This site posed the problem of covering greasy side chains that lay among positive charges. The target, a ubiquitin-like domain-containing protein from Lactobacillaceae, presented a tryptophan and several leucines alongside arginines and a lysine, spread over strands and helices. The binder was a helical minibinder of 94 residues.

Target sequence: MIVEERWIRLELIYQKQSLDLKIRRQMTVAQLDQRLKPLLRQQFGIQTAFQLRLWQRSQKFEGSIGDLAIGDGERLIVELVAN

Starting binder: SELAEKVLRVIEEAFRRYGKLPEDEFLDIVAEKLREVGLSEDDAFEAILIVWYYSQRRRRAGRRGGEEEERLRREFLSLIEAFLKEAEEEERAA

All structures and binding outcomes here were computed, not measured. Each round applied swaps to the incumbent, the best-scoring binder so far.

Round 1 made Phe45→Met and Phe83→Leu, and computed binding went down. Phe45, on the binder's second-to-last helix, had rested against target Trp7 and Arg24, whereas methionine kept only Arg24. Leu83 touched target Pro38 instead of Arg35, and binder Asp43 and Glu46 also lost contacts. Flat rings may have suited these broad side chains better.

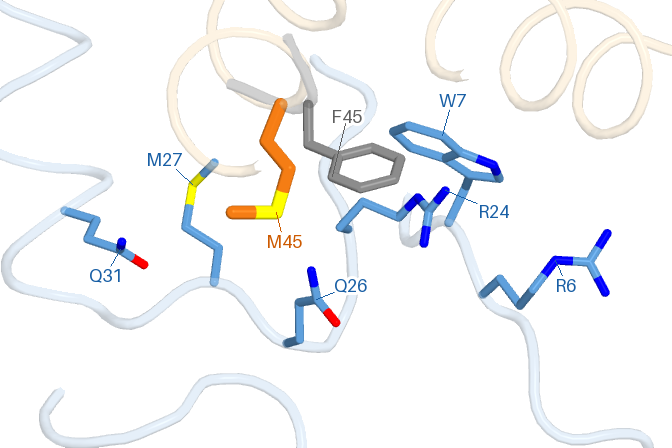
Phe45→Met near target Trp7 and Arg24, with the old side chain gray, the new one orange and target residues blue. Each close-up shows one of several predicted models, with close polar atoms joined by dashes; the text goes by what most predictions agree on, which may be fewer bonds.

Round 2, with Leu27→Ile, Asp43→Ala and Glu86→Met, was inferior by the score. Ile27 still lay against target Trp7 and Lys22, but Ala43 gave up a salt bridge to target Arg35. Met86 traded a hydrogen bond with target Gln34 for contact with Pro38. The lost polar pairings were a plausible cost.

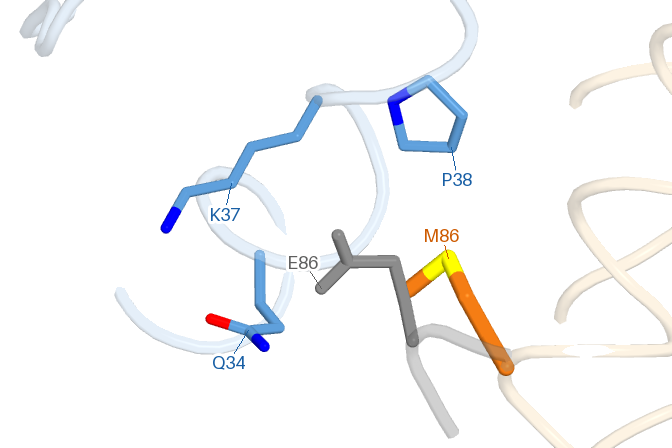
Glu86→Met near target Gln34 and Pro38.

Round 3 tried Leu27→Glu and Arg57→Ser, which were predicted to be severely damaging. No reliable bound arrangement emerged. Leu27 had covered target Trp7 and Lys22, while Arg57 only grazed target Gln43, so placing a charge against the tryptophan ring was the likelier problem.

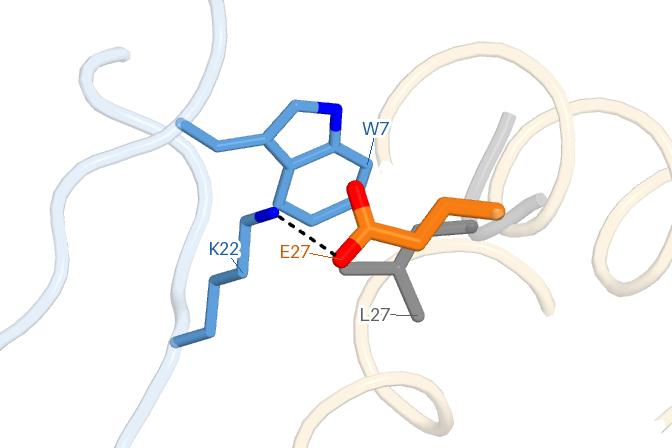
Leu27→Glu beside target Trp7 and Lys22.

In round 4, Leu27→Pro and Phe83→Tyr gave a design predicted to bind more weakly. Pro27 kept target Trp7 but lost Lys22, and proline may have strained helix 2. Tyr83 added a hydrogen bond to the backbone of target Arg35 and touched Pro38, but binder Asp24, Asp43 and Glu46 each lost an interaction.

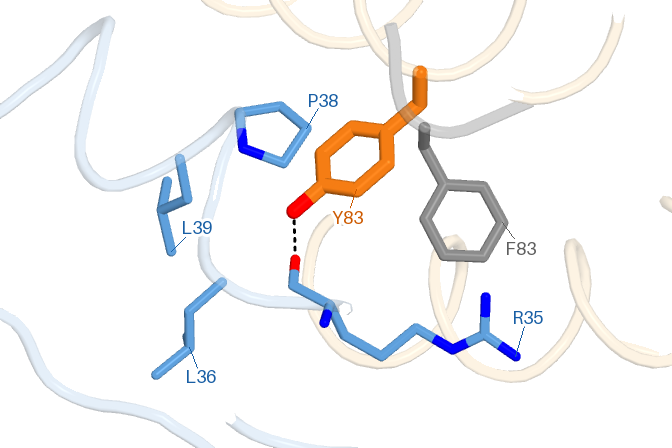
Phe83→Tyr near target Arg35 and Pro38.

Round 5 combined Glu23→Lys, Phe83→Ile and Glu90→Asn, and computed binding fell sharply. The complex could not be modelled with confidence. Glu23 had paired with target Arg9 and Lys22, while Phe83 and Glu90 had both engaged target Arg35. Reversing one charge, erasing another and removing a ring could each have contributed.

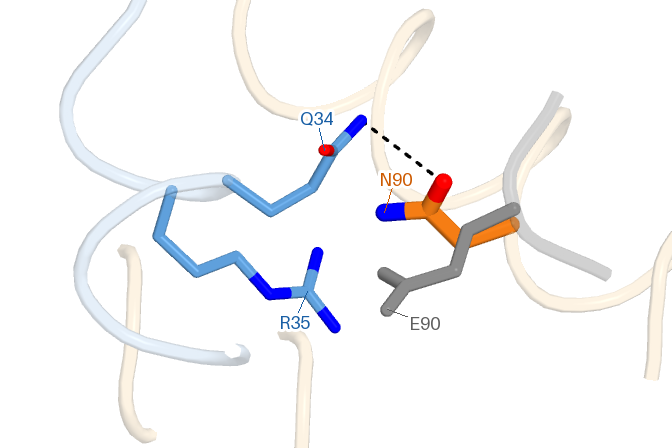
Glu90→Asn near target Gln34 and Arg35.

Round 6 brought Leu49→Lys and Glu90→Gln, a pair far inferior by the score. Again the binder found no convincing placement. Leu49, on helix 3, had sat against target Leu32 and Arg35. Lysine probably put a positive charge into that oily spot, just as the swap at 90 removed an acidic partner for Arg35.

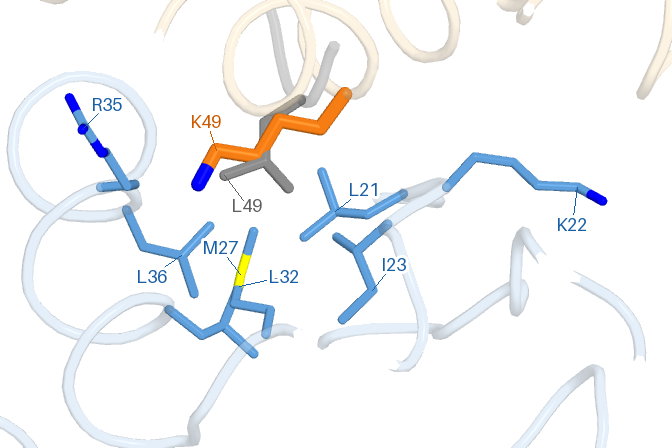
Leu49→Lys among target Leu21, Leu32, Arg35 and Leu36.

With Leu49→Ala, Ser78→Met and Glu86→Ala in round 7, computed binding dropped. Ala49 merely brushed the target strand from Leu21 to Ile23, apparently too short to reach Leu32 and Arg35. Ala86 lost the hydrogen bond to target Gln34, position 78 made no lasting contact before or after, and binder Glu75 let go of target Gln42.

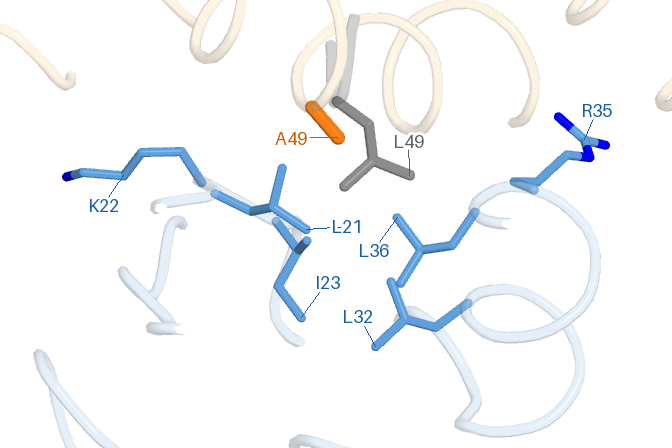
Leu49→Ala near target Leu21, Leu32 and Arg35.

Round 8 introduced Asp28→Ile and Glu75→Tyr, which were predicted to be tolerated, leaving the incumbent in place. Nonpolar contact replaced Asp28's salt bridge to target Arg6 and hydrogen bond to Trp7. Tyr75 leaned on target Gln42 without the former hydrogen bond. Binder Asp42 gained a salt bridge to target Arg24 while Asp24 and Asp43 lost theirs, so gains and losses may have cancelled.

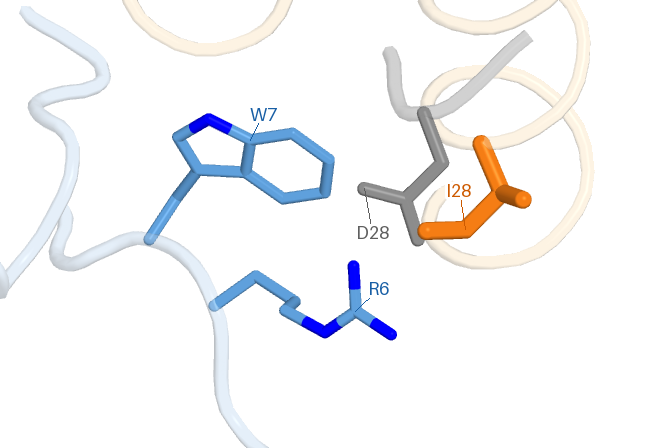
Asp28→Ile beside target Arg6 and Trp7.

Round 9 paired Asp24→Ile with Phe83→Gln and was predicted to be damaging. Isoleucine removed a possible repulsion from target Glu5, but also the salt bridge to Lys22 and most of the contact with Trp7. Gln83 hydrogen-bonded to the backbone of target Arg35 and touched Pro38, but no longer lay against the arginine as the ring had.

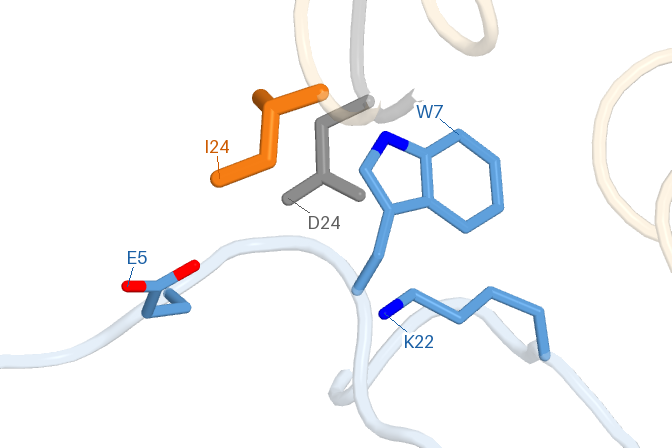
Asp24→Ile near target Glu5, Trp7 and Lys22.

Leu27→Met, Phe45→Ile and Arg57→Leu left computed binding about level in round 10, and the incumbent stayed. The new methionine kept target Trp7, while binder Ile48 picked up the Lys22 contact it dropped. Ile45 held both target Trp7 and Arg24, suggesting that position 45 did not require a ring. Leu57 made no persistent contact.

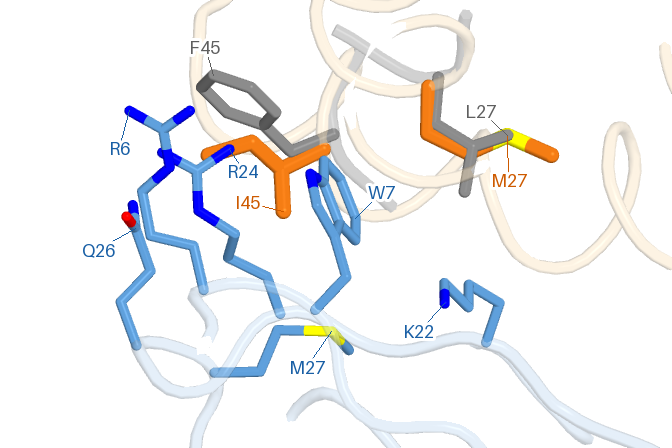
Phe45→Ile and Leu27→Met around target Trp7, Lys22 and Arg24.

Round 11 made Glu23→Gln and Ala82→Met, scored much the same as the incumbent, and was not kept. Gln23 lost the salt bridges to target Arg9 and Lys22, while Met82 touched target Pro38 as alanine had. Either those bridges mattered little or the larger methionine compensated.

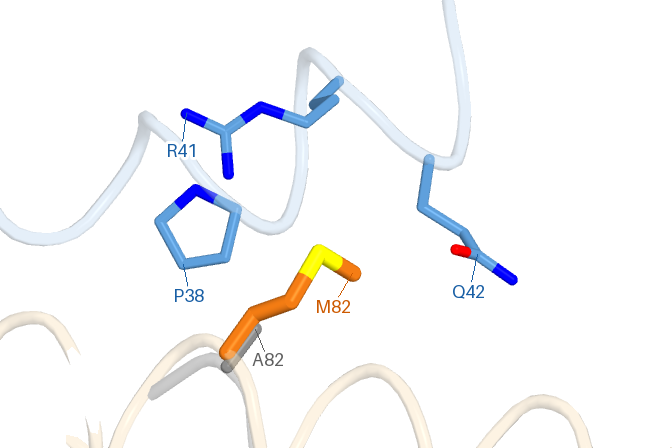
Ala82→Met near target Pro38 and Gln42.

The round 12 design, carrying Glu23→Lys, Leu27→Phe and Asp28→Glu, was predicted to bind more weakly. Lys23 found no partner, and the basic target strand may have repelled it in a way glutamine had avoided. Phe27 preserved leucine's contacts. The longer Glu28 kept the bridge to target Arg6 but lost the hydrogen bond to Trp7.

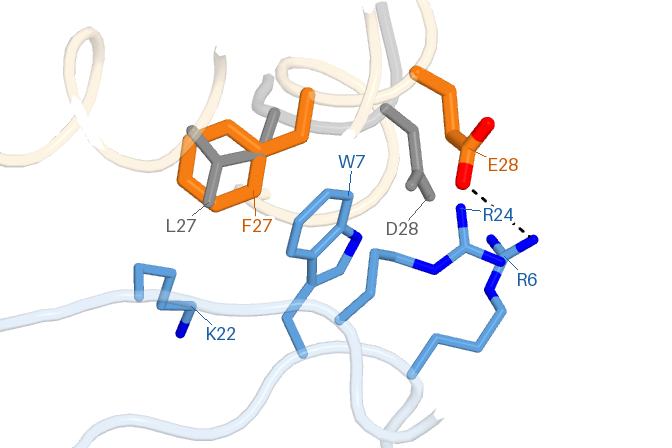
Asp28→Glu and Leu27→Phe near target Arg6, Trp7 and Lys22.

Round 13 tried Trp52→Phe and Glu75→Met, and computed binding went up, making this the incumbent. The smaller ring stayed on target Leu21 and Lys22 and exchanged Arg9 for Asp20. Met75 lay against target Gln42 without glutamate's hydrogen bond, and binder Tyr53 now reached Gln42 too. A snugger nonpolar fit was plausible, though neither swap was tested alone.

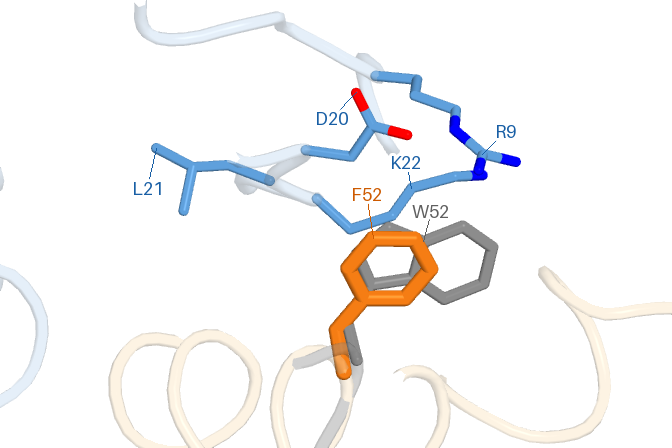
Trp52→Phe against target Arg9, Asp20, Leu21 and Lys22.

Round 14, with Ala87→Trp and Glu90→Asp, was inferior by the score. Position 87 still only skimmed target Arg35, and the shorter acid at 90 retained its salt bridge to that arginine. The contacts did not explain the decline.

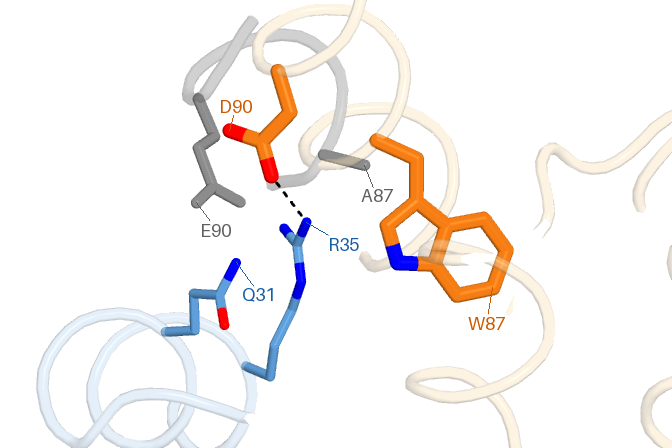
Glu90→Asp and Ala87→Trp near target Gln31 and Arg35.

In round 15, Leu49→Val, Tyr53→Pro and Ser78→Glu were predicted to be advantageous, and all were carried forward. Val49 kept target Leu32 and Arg35 and added Met27 and Leu36. Pro53 surrendered tyrosine's hydrogen bond to target Gln43 and most of its packing, while Glu78 just brushed target Gln42. Meanwhile, binder Arg57 hydrogen-bonded to Gln43, Met75 bonded to Gln42 through a backbone contact, and Phe52 regained target Arg9. Smaller side chains may have let helix 3 settle closer.

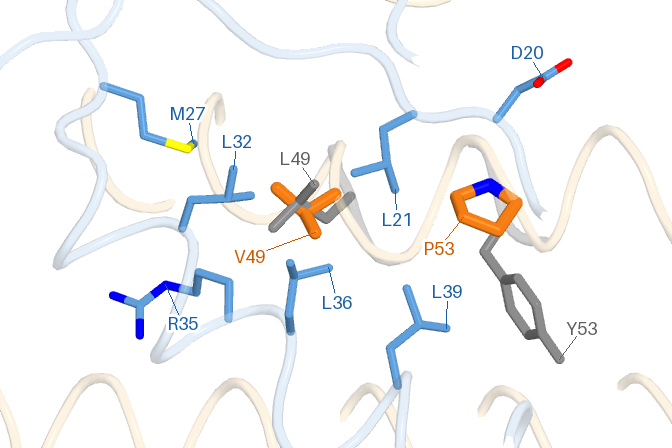
Leu49→Val and Tyr53→Pro near target Leu21, Met27, Leu32, Arg35 and Leu36.

Round 16 added Ala87→Leu and Glu91→Ala, giving a new incumbent predicted to bind more tightly. Leu87 barely reached target Arg35, like the alanine before it, and position 91 had no stable contact in either form. The gain had no evident source at the interface, though an effect on helix 4 itself was possible.

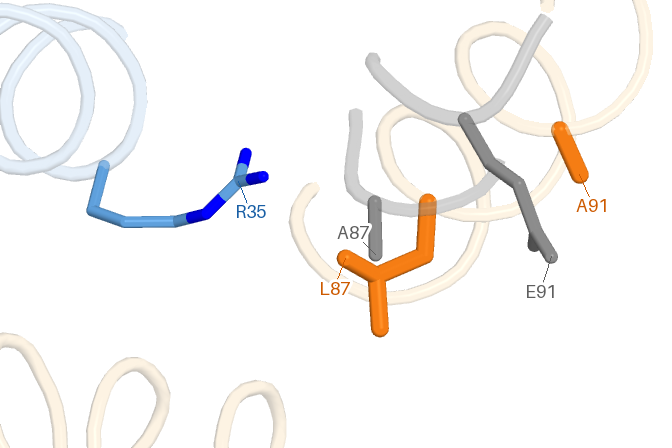
Ala87→Leu and Glu91→Ala near target Arg35.

Round 17 made Arg57→Lys and Phe83→Gln, and computed binding went down steeply. Lys57 kept the hydrogen bond to target Gln43 and Gln83 still touched target Arg35, although binder Glu86 lost contact with target Pro38. These small changes hardly accounted for the size of the drop, but every round that replaced Phe83 had scored worse.

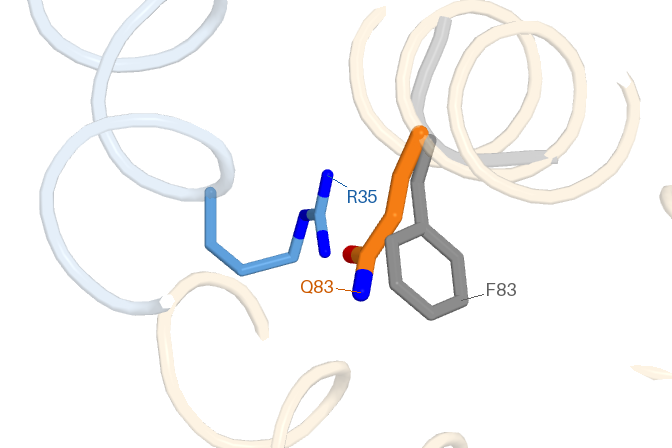
Phe83→Gln beside target Arg35.

The round 16 design was therefore the overall best, far superior to the start by the score and with a confidently modelled interface. It carried Leu49→Val, Trp52→Phe, Tyr53→Pro, Glu75→Met, Ser78→Glu, Ala87→Leu and Glu91→Ala.

Final binder: SELAEKVLRVIEEAFRRYGKLPEDEFLDIVAEKLREVGLSEDDAFEAIVIVFPYSQRRRRAGRRGGEEEERLRRMFLELIEAFLKELEEEARAA

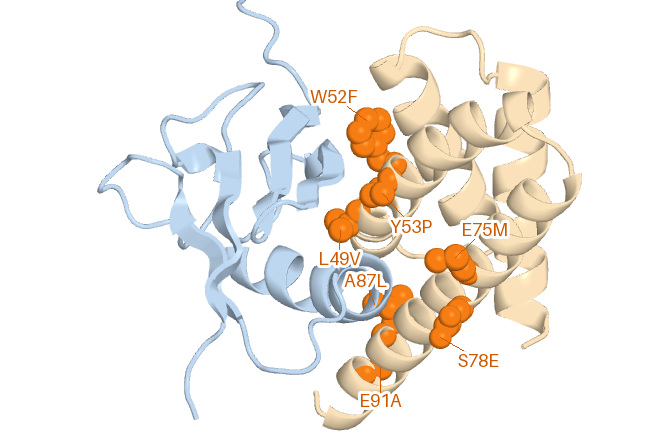
The final complex, with the target pale blue, the binder pale orange and side chains changed from the start as orange spheres.

The predictions favored a moderately sized nonpolar core bordered by acids, although the grouped swaps left individual credit uncertain. Binder Leu27, Phe45 and Ile48 covered target Trp7, Val49 fitted against target Leu32 and Leu36, and Phe52 lay on the strand around target Leu21. On helix 4, Met75, Leu79 and Ala82 covered the target's Pro38 to Gln42 stretch, and Phe83 rested on Arg35. At the rim, binder Glu23, Asp24 and Asp28 met the basic strand region, Glu46, Glu86 and Glu90 surrounded target Arg35, and Arg57 reached target Gln43. The changes to avoid, going by the rounds that scored worse, were charge at binder 27 or 49, proline at 27, alanine at 49, lysine at 23, and replacement of Phe83 or Glu90.